Redesigning a minibinder against the antitoxin HigA

The target was the antitoxin HigA from Lentisphaerota, or possibly one domain of it.

Target sequence: MEIRTIKNDEEMRIMSERINAFLTAHADELDNLKPEDAEELELMSLVLGAYEDKRFHFPEPDPIDFIKFMMEQKRLKVKDIAPCFGTASRAYEVLNRKRNLTLAMIKKLHVALGCPADALIEA

Starting binder sequence: DEEEEEIEEAELYLKSFKRKLILLRVKIKRGGTDDEELRERVDSLLETLDSINAEEFAKFLKDSGKFEAYHVQIKELIKEYIEIKKEKQ

Folding the sequences together gives this model.
Amino acid sequence: MEIRTIKNDEEMRIMSERINAFLTAHADELDNLKPEDAEELELMSLVLGAYEDKRFHFPEPDPIDFIKFMMEQKRLKVKDIAPCFGTASRAYEVLNRKRNLTLAMIKKLHVALGCPADALIEA
Amino acid sequence: DEEEEEIEEAELYLKSFKRKLILLRVKIKRGGTDDEELRERVDSLLETLDSINAEEFAKFLKDSGKFEAYHVQIKELIKEYIEIKKEKQ
């Protein structure tokens, strides 16, 4: 089947299923795909990704919500990240939106949480 | 039905996120970058998303920022792969 640009959700769904079928058919050989099969997978992925980037809205998360999410995911408590803020009291103030997140805090949170600094910067 | 439409929309997002991770996993295995830590992080996030059904994921779209946070994590993993690949050139 030829690979063409995707113009609507039905074509997106069809390509999504085609990629799923491809991955299932090659499940045991994904690290040793033939060059032509690897190229086909890449092209299908590019075409689908281009449509999905327009179709789906991916806003940046609010920085405080993002910090809370990363803490939940890593099972960290406020005391575990308090050094990033200076004190536990200051950490609670920032997380409750009573104190602004500073660049010094962002730098430390980037290291401590393993997250991109861009996600913590507000415009 | 608005609830059914929300669940269907959430399913599309969830499938898209999982597919991006699966494709990244394939690239890591084929590309010879051999970064086991990166591969393990990709696999861990994929397992997390596999444990979330569309109805639960639909709640993330409404109120928690978790949907956006998952997307940020996927983008960061892709960026790290690209940086590692450039260093091997």

All structures and changes in binding described here come from computation rather than experiment.

The first step was Y70M, in the binder's fourth helix, where Tyr70 lay against the target's Phe69. The substitution was predicted to make the binder bind worse, and the starting design remained the parent sequence. Methionine still reached Phe69, but a hydrogen bond between the binder's Gln73 and the target's Gln73 disappeared. A flexible chain probably made a poorer partner for the phenylalanine than a flat ring.

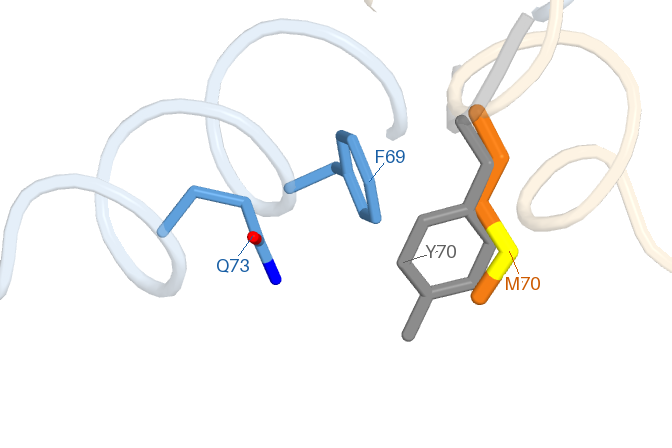
Y70M beside the target's Phe69 and Gln73, with the old side chain in gray, the new one in orange and target residues in blue. Throughout, dashed lines are the polar contacts of just the one model drawn; a bond that most other predictions lack is treated as absent in the text.

Next came R30Y, in the first helix. Arg30 touched the target's Asp31 and Leu33 and made a hydrogen bond to the Leu33 backbone. Predicted binding after the substitution was reduced. Tyrosine gave up those contacts and met only the target's Ala38, suggesting that a stiff ring could not follow this loop as a long polar chain could.

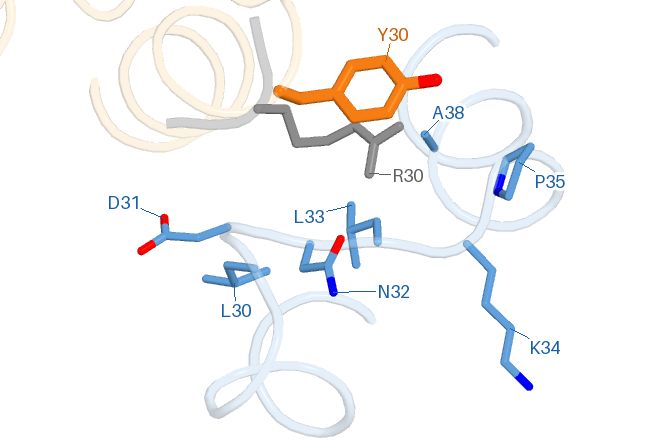
R30Y with the target's loop from Leu30 to Lys34, plus Pro35 and Ala38.

Y13I changed a first-helix tyrosine that rested on the target's Phe56 and Phe58 and hydrogen-bonded to the backbone of His57. Under this substitution, computed affinity went up, and the variant became the parent sequence. Isoleucine lost the hydrogen bond but kept both phenylalanines. Several neighboring contacts also shifted, with the binder's Glu8 forming a salt bridge to the target's Arg13 and its Glu9 reaching Phe56. The smaller hydrophobic side chain may have let the helix settle more comfortably.

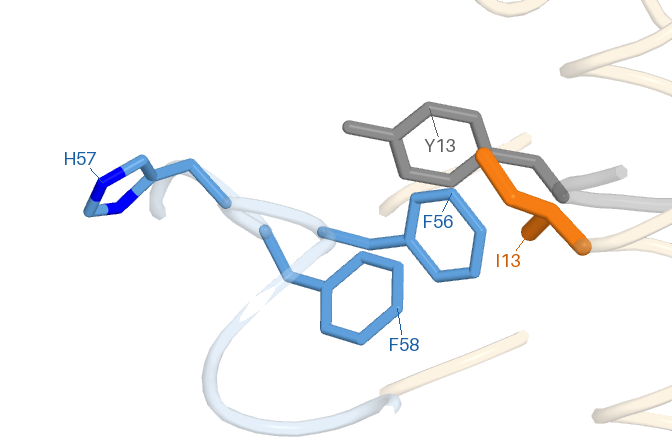
Y13I with the target's Phe56, His57 and Phe58.

Farther along that helix, I22A shortened an isoleucine that leaned on the target's Leu23. The models had the binder binding worse, so the parent sequence stayed. Alanine still touched Leu23, but its single methyl group presumably buried much less of the leucine.

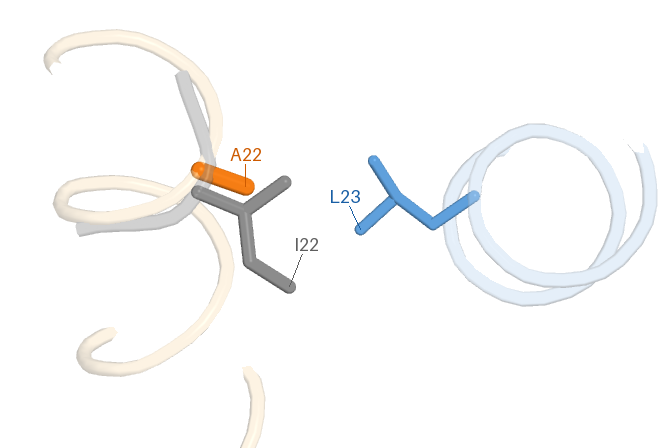
I22A opposite the target's Leu23.

R30Q returned to the binder's Arg30, which in the current parent sequence sat against the target's Pro35 and Ala38. Predicted binding was essentially unchanged, and arginine was retained. Glutamine exchanged those contacts for a hydrogen bond to the backbone of the target's Leu33. Taken with the tyrosine result, this suggested that a flexible polar side chain mattered more here than a positive charge.

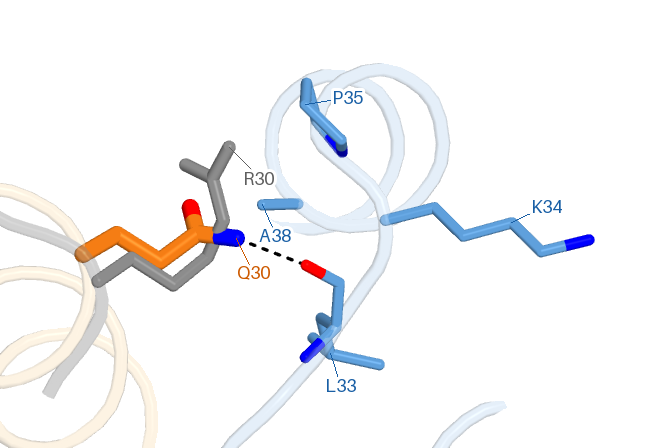
R30Q with the target's Leu33, Lys34, Pro35 and Ala38.

The next step, K20N, replaced a first-helix lysine that formed a salt bridge with the target's Asp53. Modelled affinity went down, and the substitution was dropped. Asparagine, shorter and neutral, found no lasting partner, and the binder also lost a salt bridge from its Arg25 to the target's Asp31. Lysine's reach and charge probably both helped on this acidic surface.

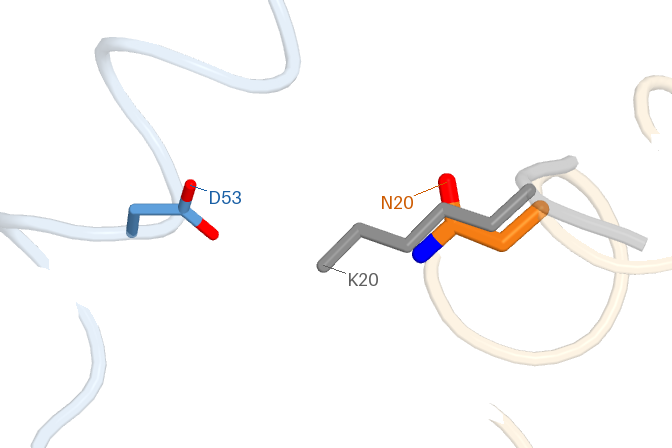
K20N near the target's Asp53.

In the fourth helix, F67Q replaced a phenylalanine that touched the target's Phe58. This was predicted to make the binder bind better, and it joined Y13I in the parent sequence. Glutamine kept the contact, and the binder's neighboring Glu68 now reached Phe58 too. With the binder's Ile13, Phe17 and His71 also gathered around that ring, a slimmer side chain may have eased crowding.

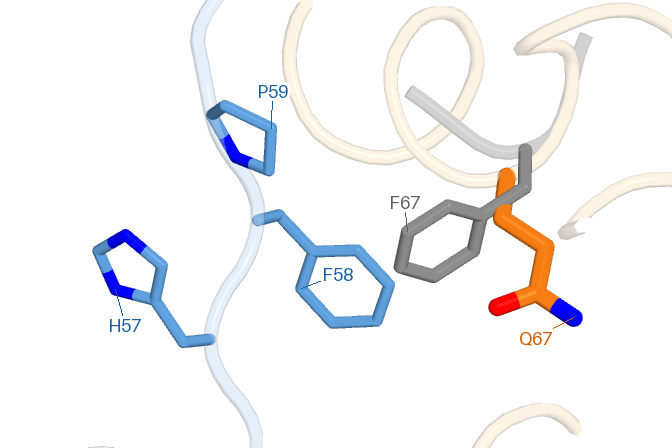
F67Q with the target's His57, Phe58 and Pro59.

V72K, in the same helix, altered a valine nestled against the target's Pro61 and Phe66. Computed binding came out about the same, so valine stayed. Lysine kept both contacts, extended to the target's Ala119 and formed salt bridges with its Glu60 and Asp118. The longer list of contacts brought no predicted gain, perhaps because it was offset by the cost of immobilizing a flexible chain and partly removing its charge from water.

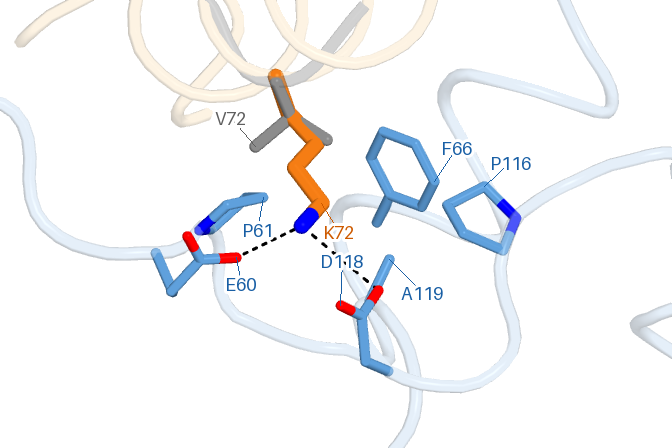
V72K among the target's Glu60, Pro61, Phe66, Pro116, Asp118 and Ala119.

Back in the first helix, K15N changed a lysine paired with the target's Glu17. Predicted affinity fell, and the parent sequence was kept. Asparagine made no consistent contact with the target. The binder's Arg19 picked up a hydrogen bond to the target's Ser16, but that apparently did not make up for the missing salt bridge.

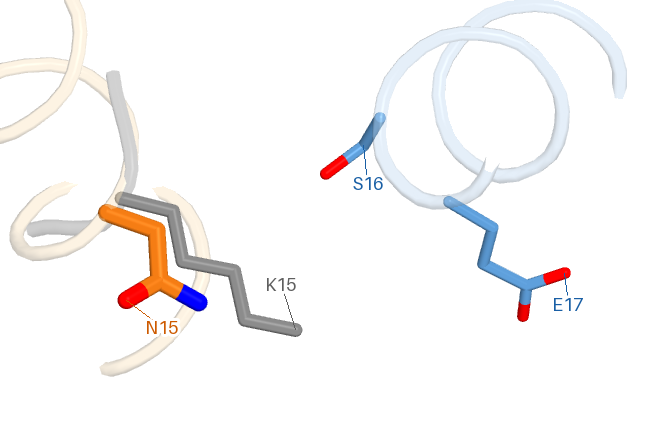
K15N near the target's Ser16 and Glu17.

E68S replaced a fourth-helix glutamate lying along the target's Phe58, Pro59 and Pro61. The models had the binder binding better, and the substitution was carried forward. Serine still touched Phe58 and Pro61 and added a hydrogen bond to the Pro59 backbone. Elsewhere, the binder's Lys79 gained a salt bridge to the target's Asp118, while its Lys66 and Lys75 lost theirs. A small neutral hydroxyl probably suited this largely nonpolar loop better than a carboxylate did.

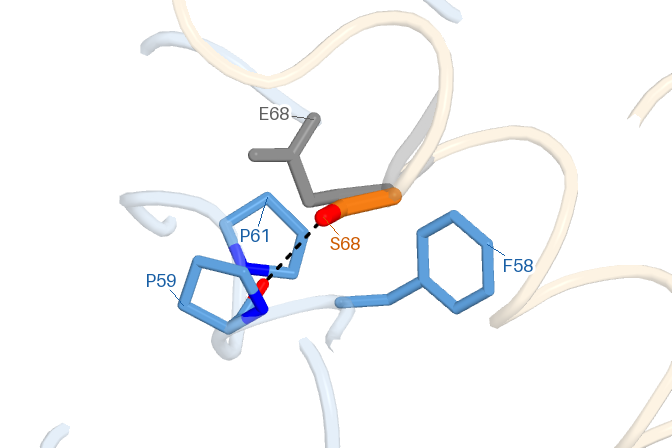
E68S with the target's Phe58, Pro59 and Pro61.

F17W enlarged the first-helix ring that met the target's Phe58. Predicted binding after this substitution was sharply reduced, and phenylalanine stayed. Tryptophan still touched Phe58, but contacts some distance away were lost, including the salt bridge from the binder's Lys79 to the target's Asp118. The larger ring may have disturbed the seating of both binder helices.

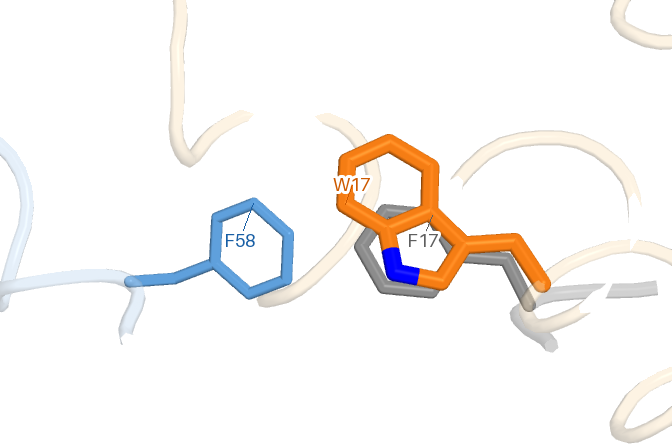
F17W beside the target's Phe58.

E76I changed a fourth-helix glutamate that rested on the target's Pro116. Computed affinity went down, so the substitution was set aside. Isoleucine kept Pro116 and also reached the target's Cys115, while the hydrogen bond between the two chains' Gln73 residues vanished. That loss may have contributed, though the contacts gave no clear explanation.

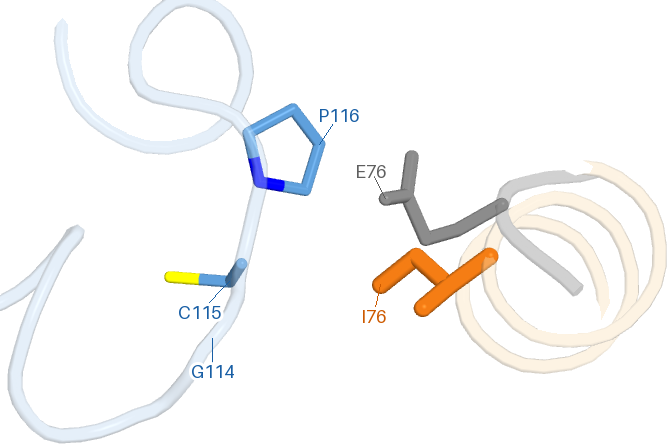
I76 is shown in place of the binder's glutamate for E76I, with the target's Gly114, Cys115 and Pro116.

I13M revisited the binder's Ile13, which lay against the target's Phe56 and Phe58. It was predicted to make the binder bind worse, and isoleucine remained. Methionine touched the same two rings, although the binder's Leu12 slipped off the target's Arg13. Since isoleucine had now outperformed both tyrosine and methionine, its compact, branched shape seemed to be what fitted.

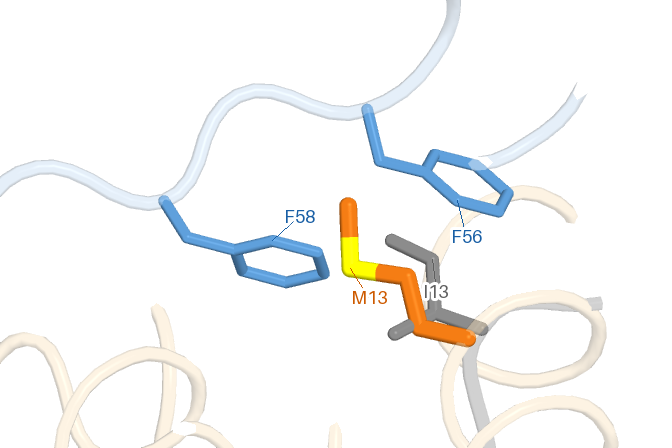
I13M with the target's Phe56 and Phe58.

One residue earlier, L12I altered the binder leucine that lay against the target's Arg13. Modelled binding was reduced, and the parent sequence was unchanged. Isoleucine contacted the target's Met12 and Phe56 instead. Those are reasonable hydrophobic partners, so the contacts alone did not account for the result, but branching next to the backbone may have fitted this part of the helix less well.

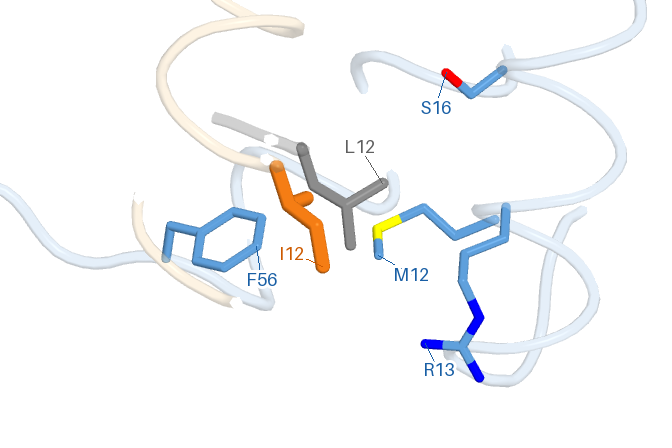
L12I among the target's Met12, Arg13, Ser16 and Phe56.

Y70V was another substitution for the binder's Tyr70, still in contact with the target's Phe69. Predicted affinity dropped steeply, and tyrosine was retained. Valine touched Phe69 too, but with far less surface to offer. With methionine also unfavorable, the likeliest reading was that this site needed a broad aromatic side chain.

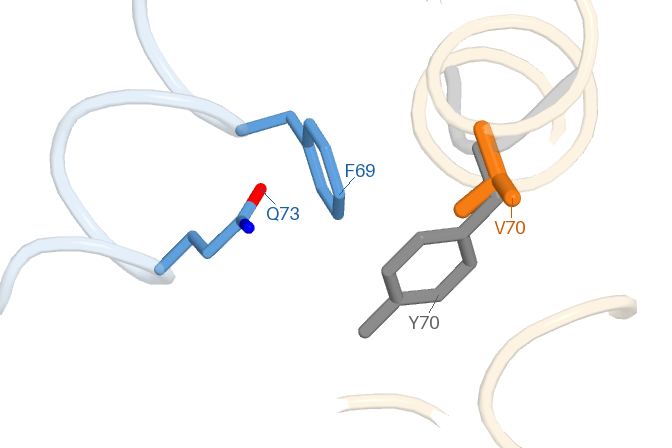
Y70V with the target's Phe69 and Gln73.

F17L took the ring away from the binder's Phe17, a partner of the target's Phe58. The models had the binder binding worse, so it was not kept. Leucine no longer held on to the target, and the binder's Asp63 ended up near the target's like-charged Asp65. Phenylalanine appeared to be well sized for the gap, with leucine too short and tryptophan too bulky.

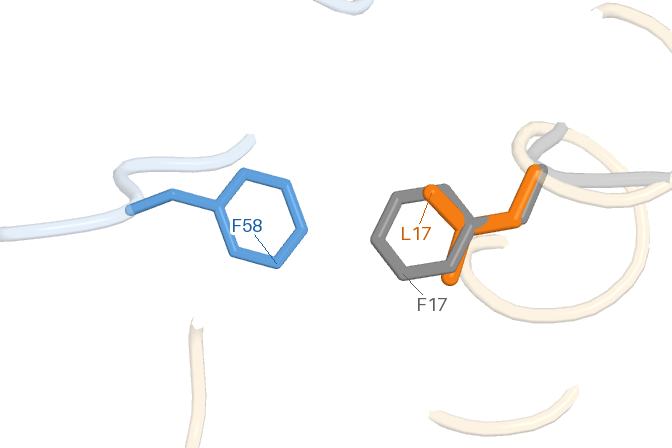
F17L near the target's Phe58.

S68D changed the binder serine that touched the target's Phe58 and Pro61 and hydrogen-bonded to the Pro59 backbone. Predicted binding was reduced, and serine stayed. Aspartate kept only the Phe58 contact. Both acids had now fared worse than serine, plausibly because a carboxylate cannot donate a hydrogen bond to a backbone carbonyl and would sit close to the target's Glu60.

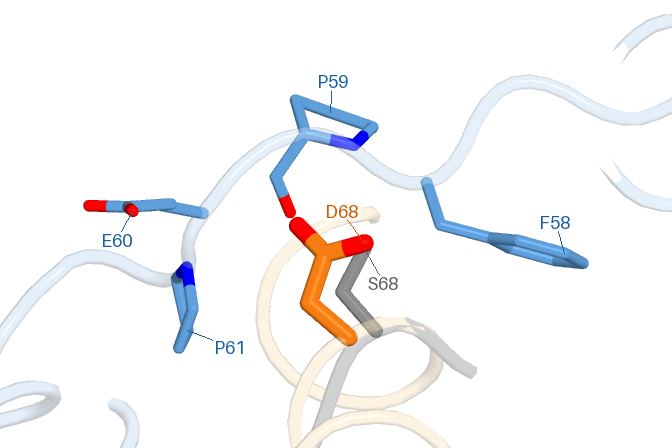
S68D with the target's Phe58, Pro59, Glu60 and Pro61.

R25F replaced a first-helix arginine that formed a salt bridge with the target's Asp31. Computed affinity went down, and the substitution was discarded. Phenylalanine found no stable contact, and the binder's Leu23 and Lys27 both lost touch with the target's Glu42. Some hydrophobic contacts appeared elsewhere, but they apparently could not replace the charge pairing.

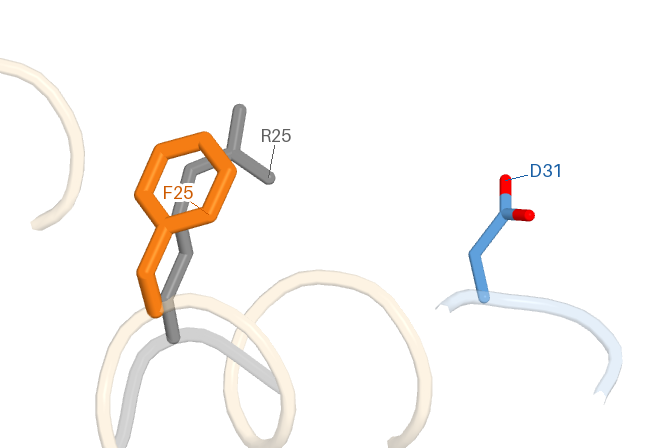
R25F near the target's Asp31.

The best design overall carried Y13I, F67Q and E68S. It was predicted to bind far better than the starting design, and its interface was modelled with confidence.

Final binder sequence: DEEEEEIEEAELILKSFKRKLILLRVKIKRGGTDDEELRERVDSLLETLDSINAEEFAKFLKDSGKQSAYHVQIKELIKEYIEIKKEKQ

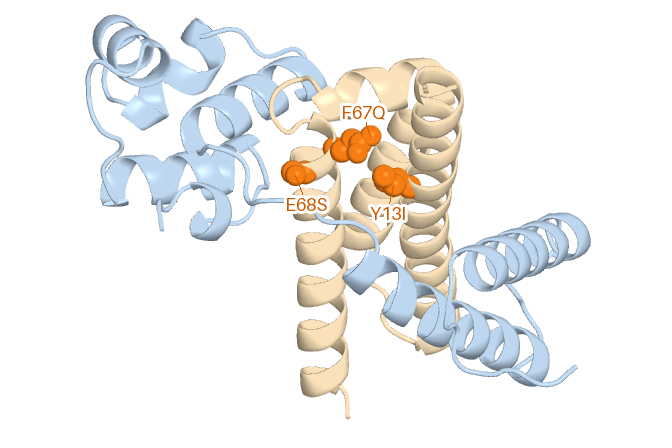
The final complex, with the target in pale blue, the binder in pale orange and the side chains changed from the start as orange spheres.

For this target, the predictions favored a careful fit around the loop from Phe56 to Pro61, where all three retained substitutions made contact. On the binder, that meant compact isoleucine at position 13, phenylalanine at 17, glutamine at 67 and a small hydrogen-bond donor, serine, at 68. They also favored the aromatic Tyr70 against the target's Phe69, a full-sized hydrophobic side chain at 22 against its Leu23, and leucine over isoleucine at 12.

Along the binder's first helix, the predictions favored long, positive side chains at 15, 20 and 25, facing the target's Glu17, Asp53 and Asp31. Binder position 30 accepted arginine or glutamine, and 72 accepted valine or lysine. The models argued against an acid at 68, tyrosine at 30, isoleucine in place of glutamate at 76, a larger or smaller side chain at 17, and a smaller one at 70. Extra contacts did not by themselves raise predicted affinity, and every computed gain came from a smaller side chain that stayed in touch with the target's Phe58.